Student: How does a nanobody grip a helical surface where charged and amide side chains lie among a few greasy ones? The target is a terminase small subunit.

Target sequence: MKKTDTKIKNAQKERELIKKDLIEQLNKKGAIQQFYISLVDDYLSLWDMKNALIEDIELRGVSIEWNNGGGQQGRKKNDSIAELNKTNAQMLKILSELGLRGADIKAVEEDEEL

Starting nanobody: EVQLVESGGGLVQAGGSLRLSCAASGSVSEMVGSRWYRQAPGKQRELVASISSDGSTNYVDSVKGRFTISRDNAENTLYLQMNSLKPEDTAVYYCWDILLGFRIRQYWGQGTQVTVSS

Predicted starting complex, target first:
Amino acid sequence: MKKTDTKIKNAQKERELIKKDLIEQLNKKGAIQQFYISLVDDYLSLWDMKNALIEDIELRGVSIEWNNGGGQQGRKKNDSIAELNKTNAQMLKILSELGLRGADIKAVEEDEEL
Amino acid sequence: EVQLVESGGGLVQAGGSLRLSCAASGSVSEMVGSRWYRQAPGKQRELVASISSDGSTNYVDSVKGRFTISRDNAENTLYLQMNSLKPEDTAVYYCWDILLGFRIRQYWGQGTQVTVSS
Repeated sequence: MKKTDTKIKNAQKERELIKKDLIEQLNKKGAIQQFYISLVDDYLSLWDMKNALIEDIELRGVSIEWNNGGGQQGRKKNDSIAELNKTNAQMLKILSELGLRGADIKAVEEDEEL
Repeated sequence: EVQLVESGGGLVQAGGSLRLSCAASGSVSEMVGSRWYRQAPGKQRELVASISSDGSTNYVDSVKGRFTISRDNAENTLYLQMNSLKPEDTAVYYCWDILLGFRIRQYWGQGTQVTVSS
């Protein structure tokens, strides 16, 4: 099995664990309207993008060589760094919208029925 | 297309038993929210029982000890075993679930009638 294949399988397993955990938490707190559920899909899409950006940074580094072909060359910041920061910020905003970021979320949610 | 299909309803005398089934069709990897609801004529739909993905169950007080919810994860099928049925259990029973597939969505079954005669 190639290293790339193992990394993809591990990421898929982690993705499924995150998906299940987020949905279970929404179900437990009764936040089960479809628009809340769809935000979990959005979060997971951003998580996929985050991983792709991290892989690009690992491959190309934080500083990228450039050459304009006219005798000028140098290094510039990898654009994936700024996109990673934006992606992280949006992921945190989704968790906040779901009511899951208050880490100190009250330790107990009241059980109403069932 | 993904859907939930109920079966097993019918007419039964008080004290009898019925087993309801709710099968998820289509490409579904997991049933997470699994619940049974019921709606009696002229009343609002009410939650009857739930089973979480870890197998934890909860029931409305009026059915505790008489109804048992269960799930077959290999067949993506939810069950409700209803024992010691009473006329007040008469209702249309609906399954509801959050299904993990390509997109995460909640689904309702079409409903199955349970009628308990005295």

Tutor: It has to cover the greasy groups without stranding the polar ones. Every structure and binding outcome here is computed, not measured. Numbering is sequential along each chain, and residues are the nanobody's unless I say "target".

Student: The starting design has no reliable pose, so no known contacts. Could you say whether V32Y, in CDR1, is favourable for binding?

Tutor: No, it is predicted to be unfavourable. The larger aromatic side chain brings no settled pose. Only improvements carry forward into the parent sequence, our best so far.

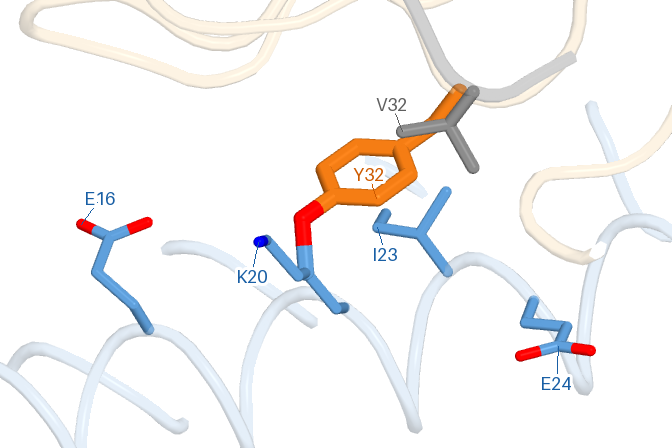
V32Y is shown with target E16, K20, I23 and E24, the old side chain gray, the new orange and the target's residues blue. Here and below, any dashes link polar atoms that lie close in one sampled model; the description keeps to bonds found in a majority of the models.

Student: In what direction would V32H, replacing the same valine, move binding?

Tutor: Downward, by prediction. The pose stays uncertain, so contacts cannot explain why.

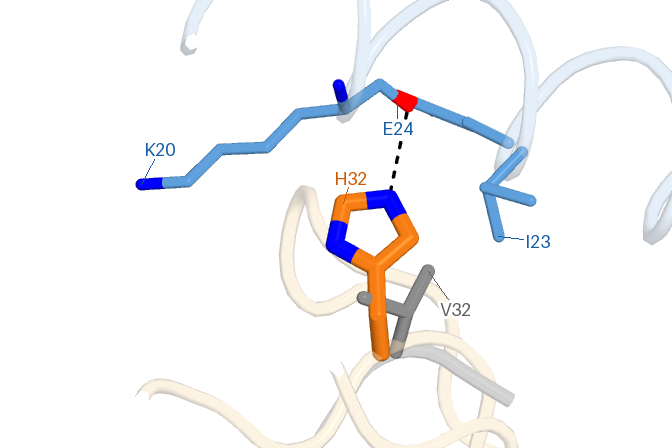
V32H is shown with target K20, I23 and E24.

Student: Before I order G33E, Y59S and I104H together, one in each CDR, do they hurt binding?

Tutor: Yes, predicted binding suffers. There is still no dependable pose, and no single replacement can be blamed.

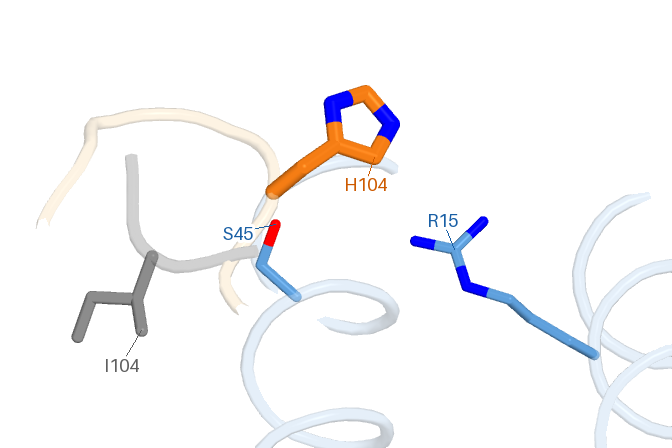
I104H appears with target R15 and S45, the old binder laid onto the new pose.

Student: Is combining R35K, N58D and L100P, again one per CDR, favourable?

Tutor: No, it is computed as unfavourable. The nanobody's placement remains unresolved, as does the cause.

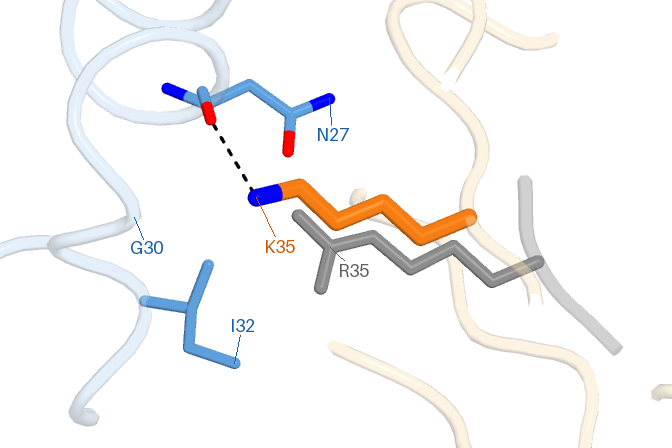
R35K is shown with target N27, G30 and I32.

Student: Which way would I104T, in CDR3 of this still unplaced nanobody, move binding?

Tutor: Upward, in the prediction. A credible pose appears, with T104 against target I23 and I37. A smaller, partly polar side chain probably suits the edge of this greasy patch. I104T enters the parent sequence.

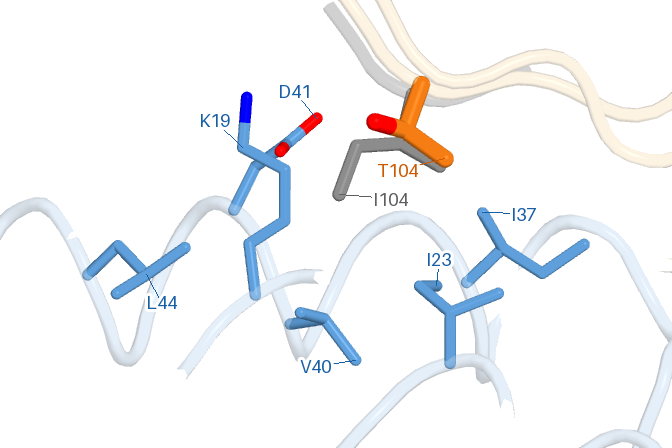
I104T is shown with target K19, I23, I37 and D41.

Student: In CDR3, W96 touches target I32, while I98 and T104 touch target I23 and I37. Does combining W96T, I98F and T104W hurt?

Tutor: Yes, modelled binding suffers badly, and the pose becomes uncertain. Removing one ring and adding two may spoil the fit, though their effects are inseparable here.

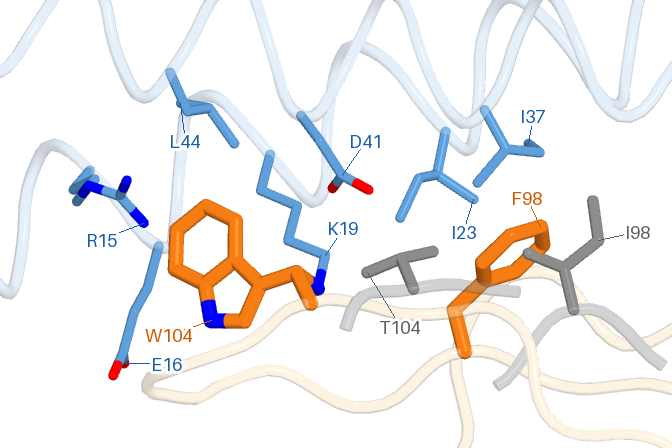
T104W and I98F are shown with target K19, I23, I37 and D41.

Student: Q106, in CDR3, hydrogen-bonds to the target I32 backbone, touches target I37 and bonds through its own backbone to target Q34. Is Q106L favourable?

Tutor: No, the prediction is unfavourable, with no clear pose. Leucine may give up the side-chain hydrogen bond without fitting well enough to compensate.

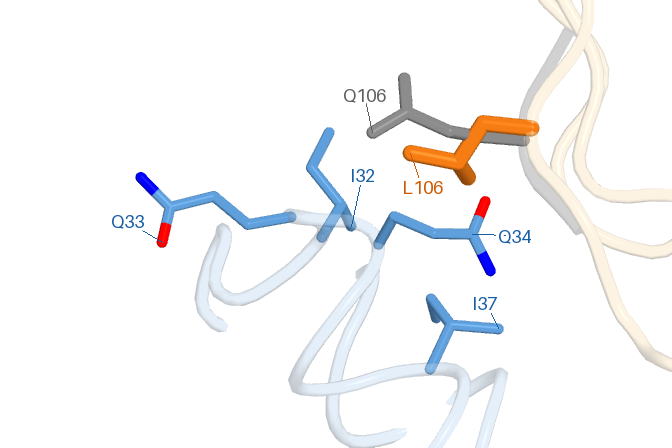
Q106L is shown with target I32, Q33, Q34 and I37.

Student: R105 rests against target Q34, between T104 and Q106 with their contacts as before. Where would T104I, R105K and Q106R together move binding?

Tutor: Sharply downward, as computed, leaving no trustworthy pose. Undoing the helpful threonine plausibly contributes, but this round does not isolate it.

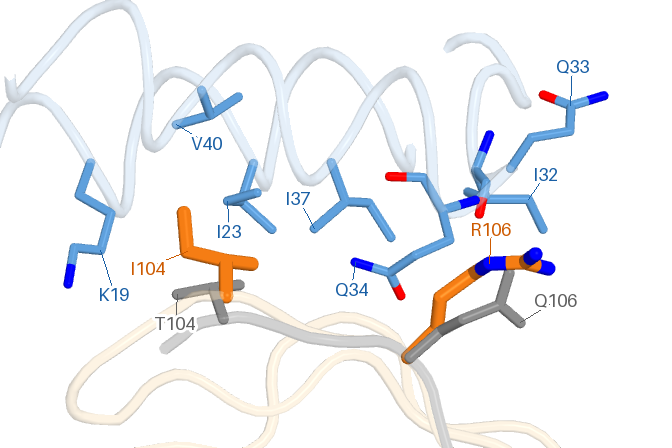
T104I and Q106R, laid onto the earlier design's pose, appear with target I23, I32, Q34 and I37.

Student: E30, in CDR1, lies against target K20 and forms a salt bridge with it. Before I order E30Y, does it hurt?

Tutor: Yes, binding is expected to suffer, and the pose loses definition. Tyrosine lacks the negative charge, which suggests that the bridge matters.

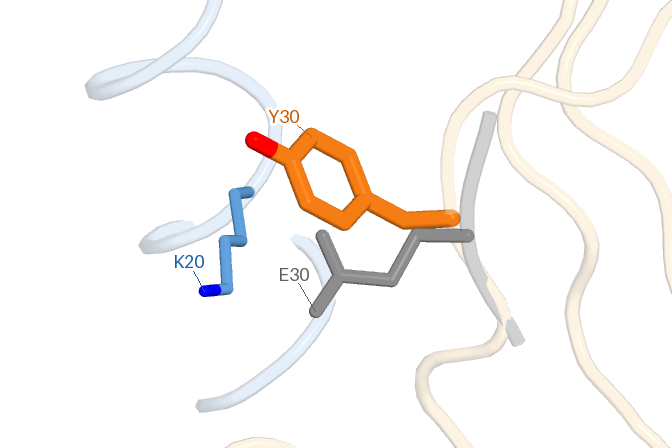
E30Y is shown with target K20.

Student: G33, in CDR1, only grazes target N27. Could you say whether G33I is favourable?

Tutor: Yes, it is predicted to be favourable. I33 nestles against target I23 and N27, probably filling space that glycine leaves empty. The S53 backbone gains a hydrogen bond to target E24, although V32 loses contact with target E24, and L100 with target K20 and I23. G33I joins the parent sequence.

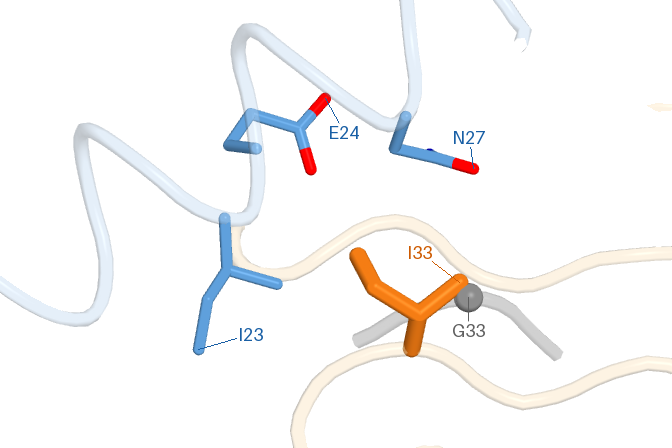
G33I is shown with target I23, E24 and N27.

Student: V32 touches target I23, S53 in CDR2 hydrogen-bonds to target E24, and Q106 still meets target I32, Q34 and I37. In what direction would V32Y, S53T and Q106I together move binding?

Tutor: Upward, as modelled, and all three enter the parent sequence. Y32 hydrogen-bonds to target E16 and lies along target K19, K20 and I23. T53 keeps both bonds to target E24 and adds packing against target K20 and I23. I106 loses the side-chain bond but covers target I32, Q33 and I37, keeping its backbone bond to target Q34. Meanwhile I98 exchanges target I23 for target I32, and T104 reaches target K19.

Broader packing may explain the gain, but no replacement earns sole credit. V32Y alone fares worse in the starting design, so context may matter.

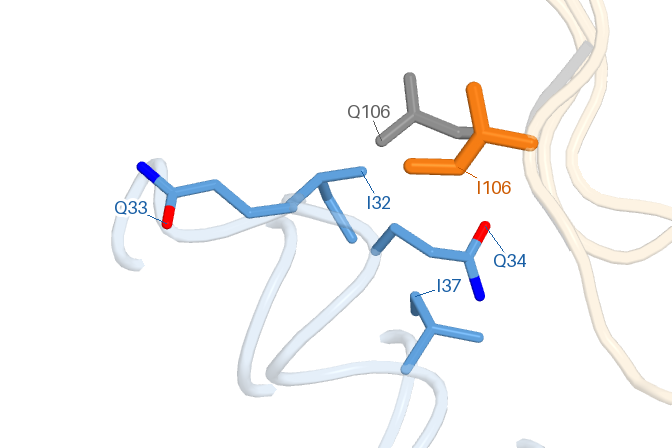
Q106I is shown with target I32, Q33, Q34 and I37.

Student: T53 bonds to target E24, W96 touches target I32, and T104 now hydrogen-bonds to target K19, Q34 and D41. Does combining T53W, W96I and T104Y hurt?

Tutor: Yes, predicted binding suffers greatly, with no reliable pose. Large rings may not fit where the threonines bond, and losing W96 could also contribute.

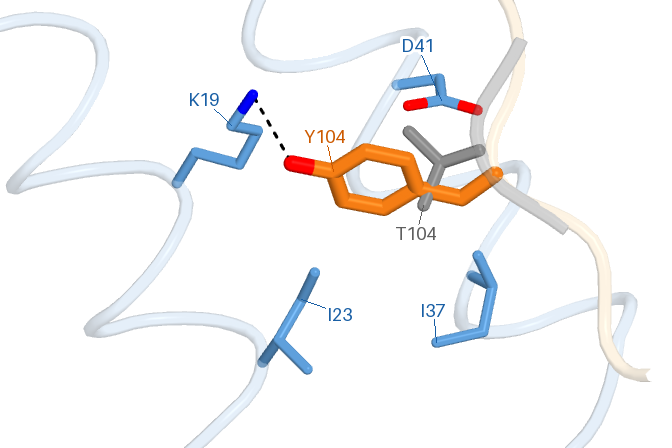
T104Y is shown with target K19, I23, I37 and D41.

Student: I106 covers target I32, Q33 and I37. Is I106V favourable?

Tutor: No, it is computed as strongly unfavourable, and the pose becomes doubtful. Valine is only one carbon smaller, so reach seems important. Given the leucine result, shape probably matters as well as greasiness.

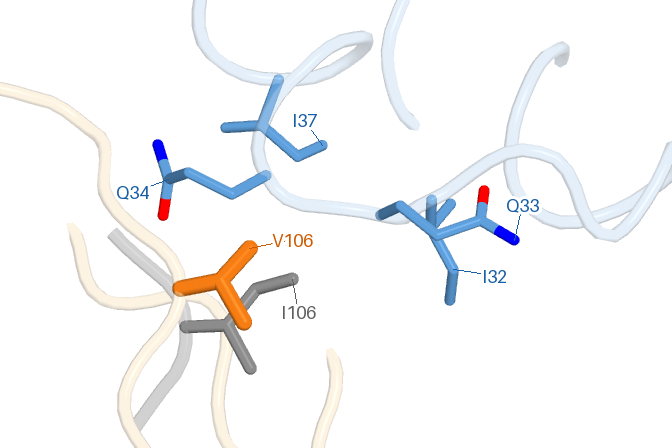
I106V is shown with target I32, Q33, Q34 and I37.

Student: Y32 bonds to target E16 and lies along target K19, K20 and I23. Which way would Y32D move binding?

Tutor: Downward, by prediction. D32 touches only target I23. T53 loses target I23 and its backbone bond to target E24, and T104 stops packing against target K19. A negative charge near the lysines apparently cannot substitute for the ring's coverage.

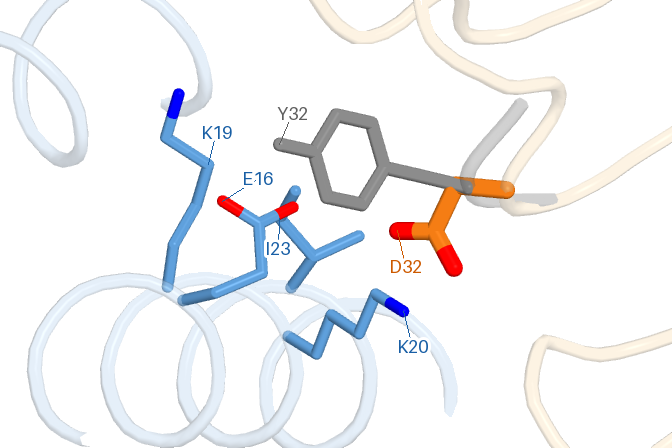
Y32D is shown with target E16, K19, K20 and I23.

Student: R105 rests against target Q34. Before R105E goes on the order sheet, does it hurt?

Tutor: Yes, modelled binding suffers. E105 still touches target Q34, so the contacts do not explain the drop.

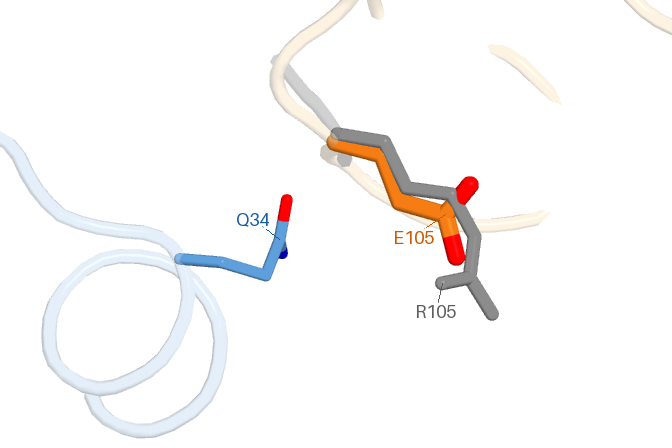
R105E is shown with target Q34.

Student: Is R105L, at that same contact with target Q34, favourable?

Tutor: It is predicted to be about neutral, and the parent sequence keeps arginine. Leucine preserves the contact, suggesting that positive charge is dispensable here.

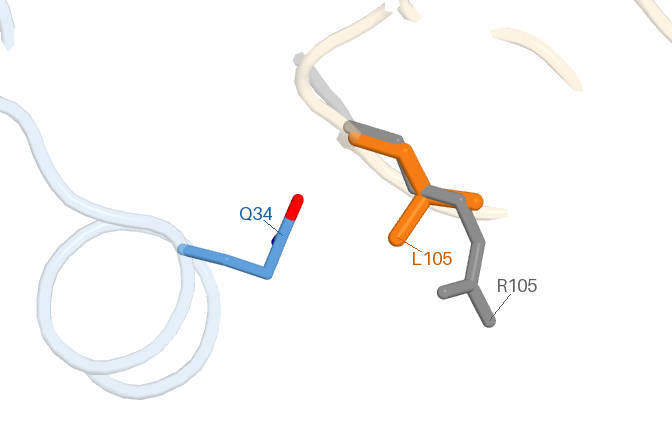
R105L is shown with target Q34.

Student: R35, in CDR1, hydrogen-bonds to target N27. In what direction would R35Y move binding?

Tutor: Far downward, as computed, with no settled pose. A rigid ring probably cannot reproduce arginine's long, flexible reach to that amide.

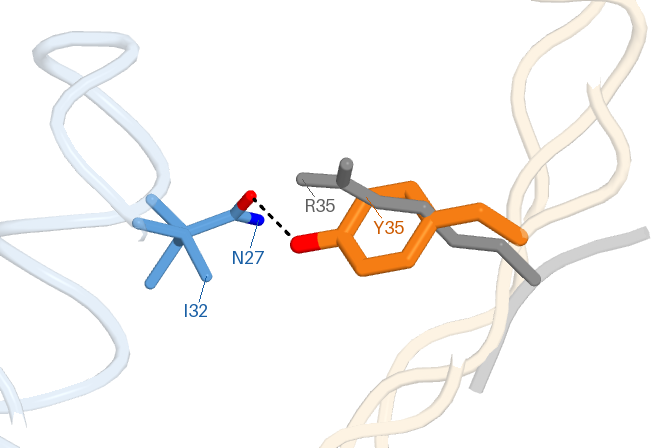
R35Y is shown with target N27 and I32.

Student: L100, in CDR3, only brushes target E16 and K19. Before I order L100E, does it hurt?

Tutor: No, it is predicted to help. E100 forms a salt bridge with target K19, and R103 gains one with target D42. These apparently outweigh the like charge of nearby target E16 and the lost packing of T53 against target E24. L100E joins the parent sequence.

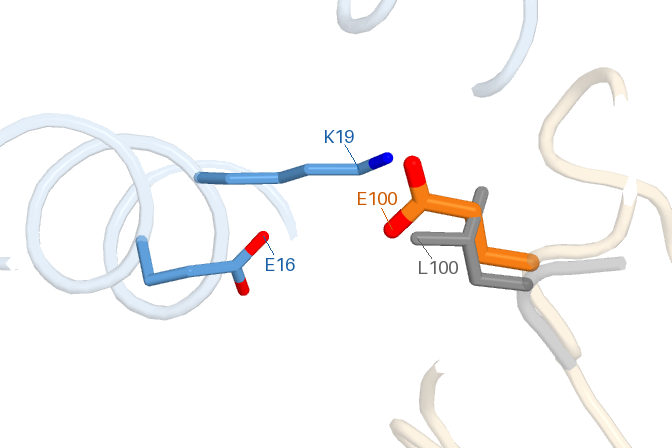
L100E is shown with target E16 and K19.

Student: Which design is best overall?

Tutor: The one carrying V32Y, G33I, S53T, L100E, I104T and Q106I. Its predicted binding is far better than the start's, and its interface is modelled with confidence.

Final sequence: EVQLVESGGGLVQAGGSLRLSCAASGSVSEMYISRWYRQAPGKQRELVASISTDGSTNYVDSVKGRFTISRDNAENTLYLQMNSLKPEDTAVYYCWDILEGFRTRIYWGQGTQVTVSS

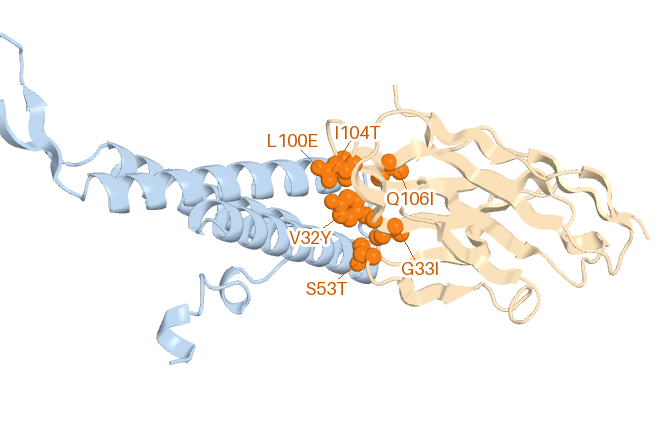
The whole final complex shows the target pale blue, the binder pale orange and side chains differing from the start as orange spheres.

Student: What does this target want from a binder?

Tutor: The predictions favour well-fitted hydrophobic cover for target I23, I32 and I37, supplied by Y32, I33, W96, I98 and I106. They favour small hydrogen-bonding side chains alongside, with T53 at target E24 and T104 at target K19 and D41, and a long donor, R35, at target N27. Opposite charges complete the interface: E30 with target K20, E100 with target K19, and R103 with target D41 and D42. Support for T53, W96, I98 and R103 is less direct, since none is changed alone.

Position 105 accepts arginine or leucine. The predictions argue against acids at 32 or 105, tyrosine at 30 or 35, and valine or leucine at 106. Large rings at 53, 98 or 104 also look risky, though only on the evidence of combined replacements.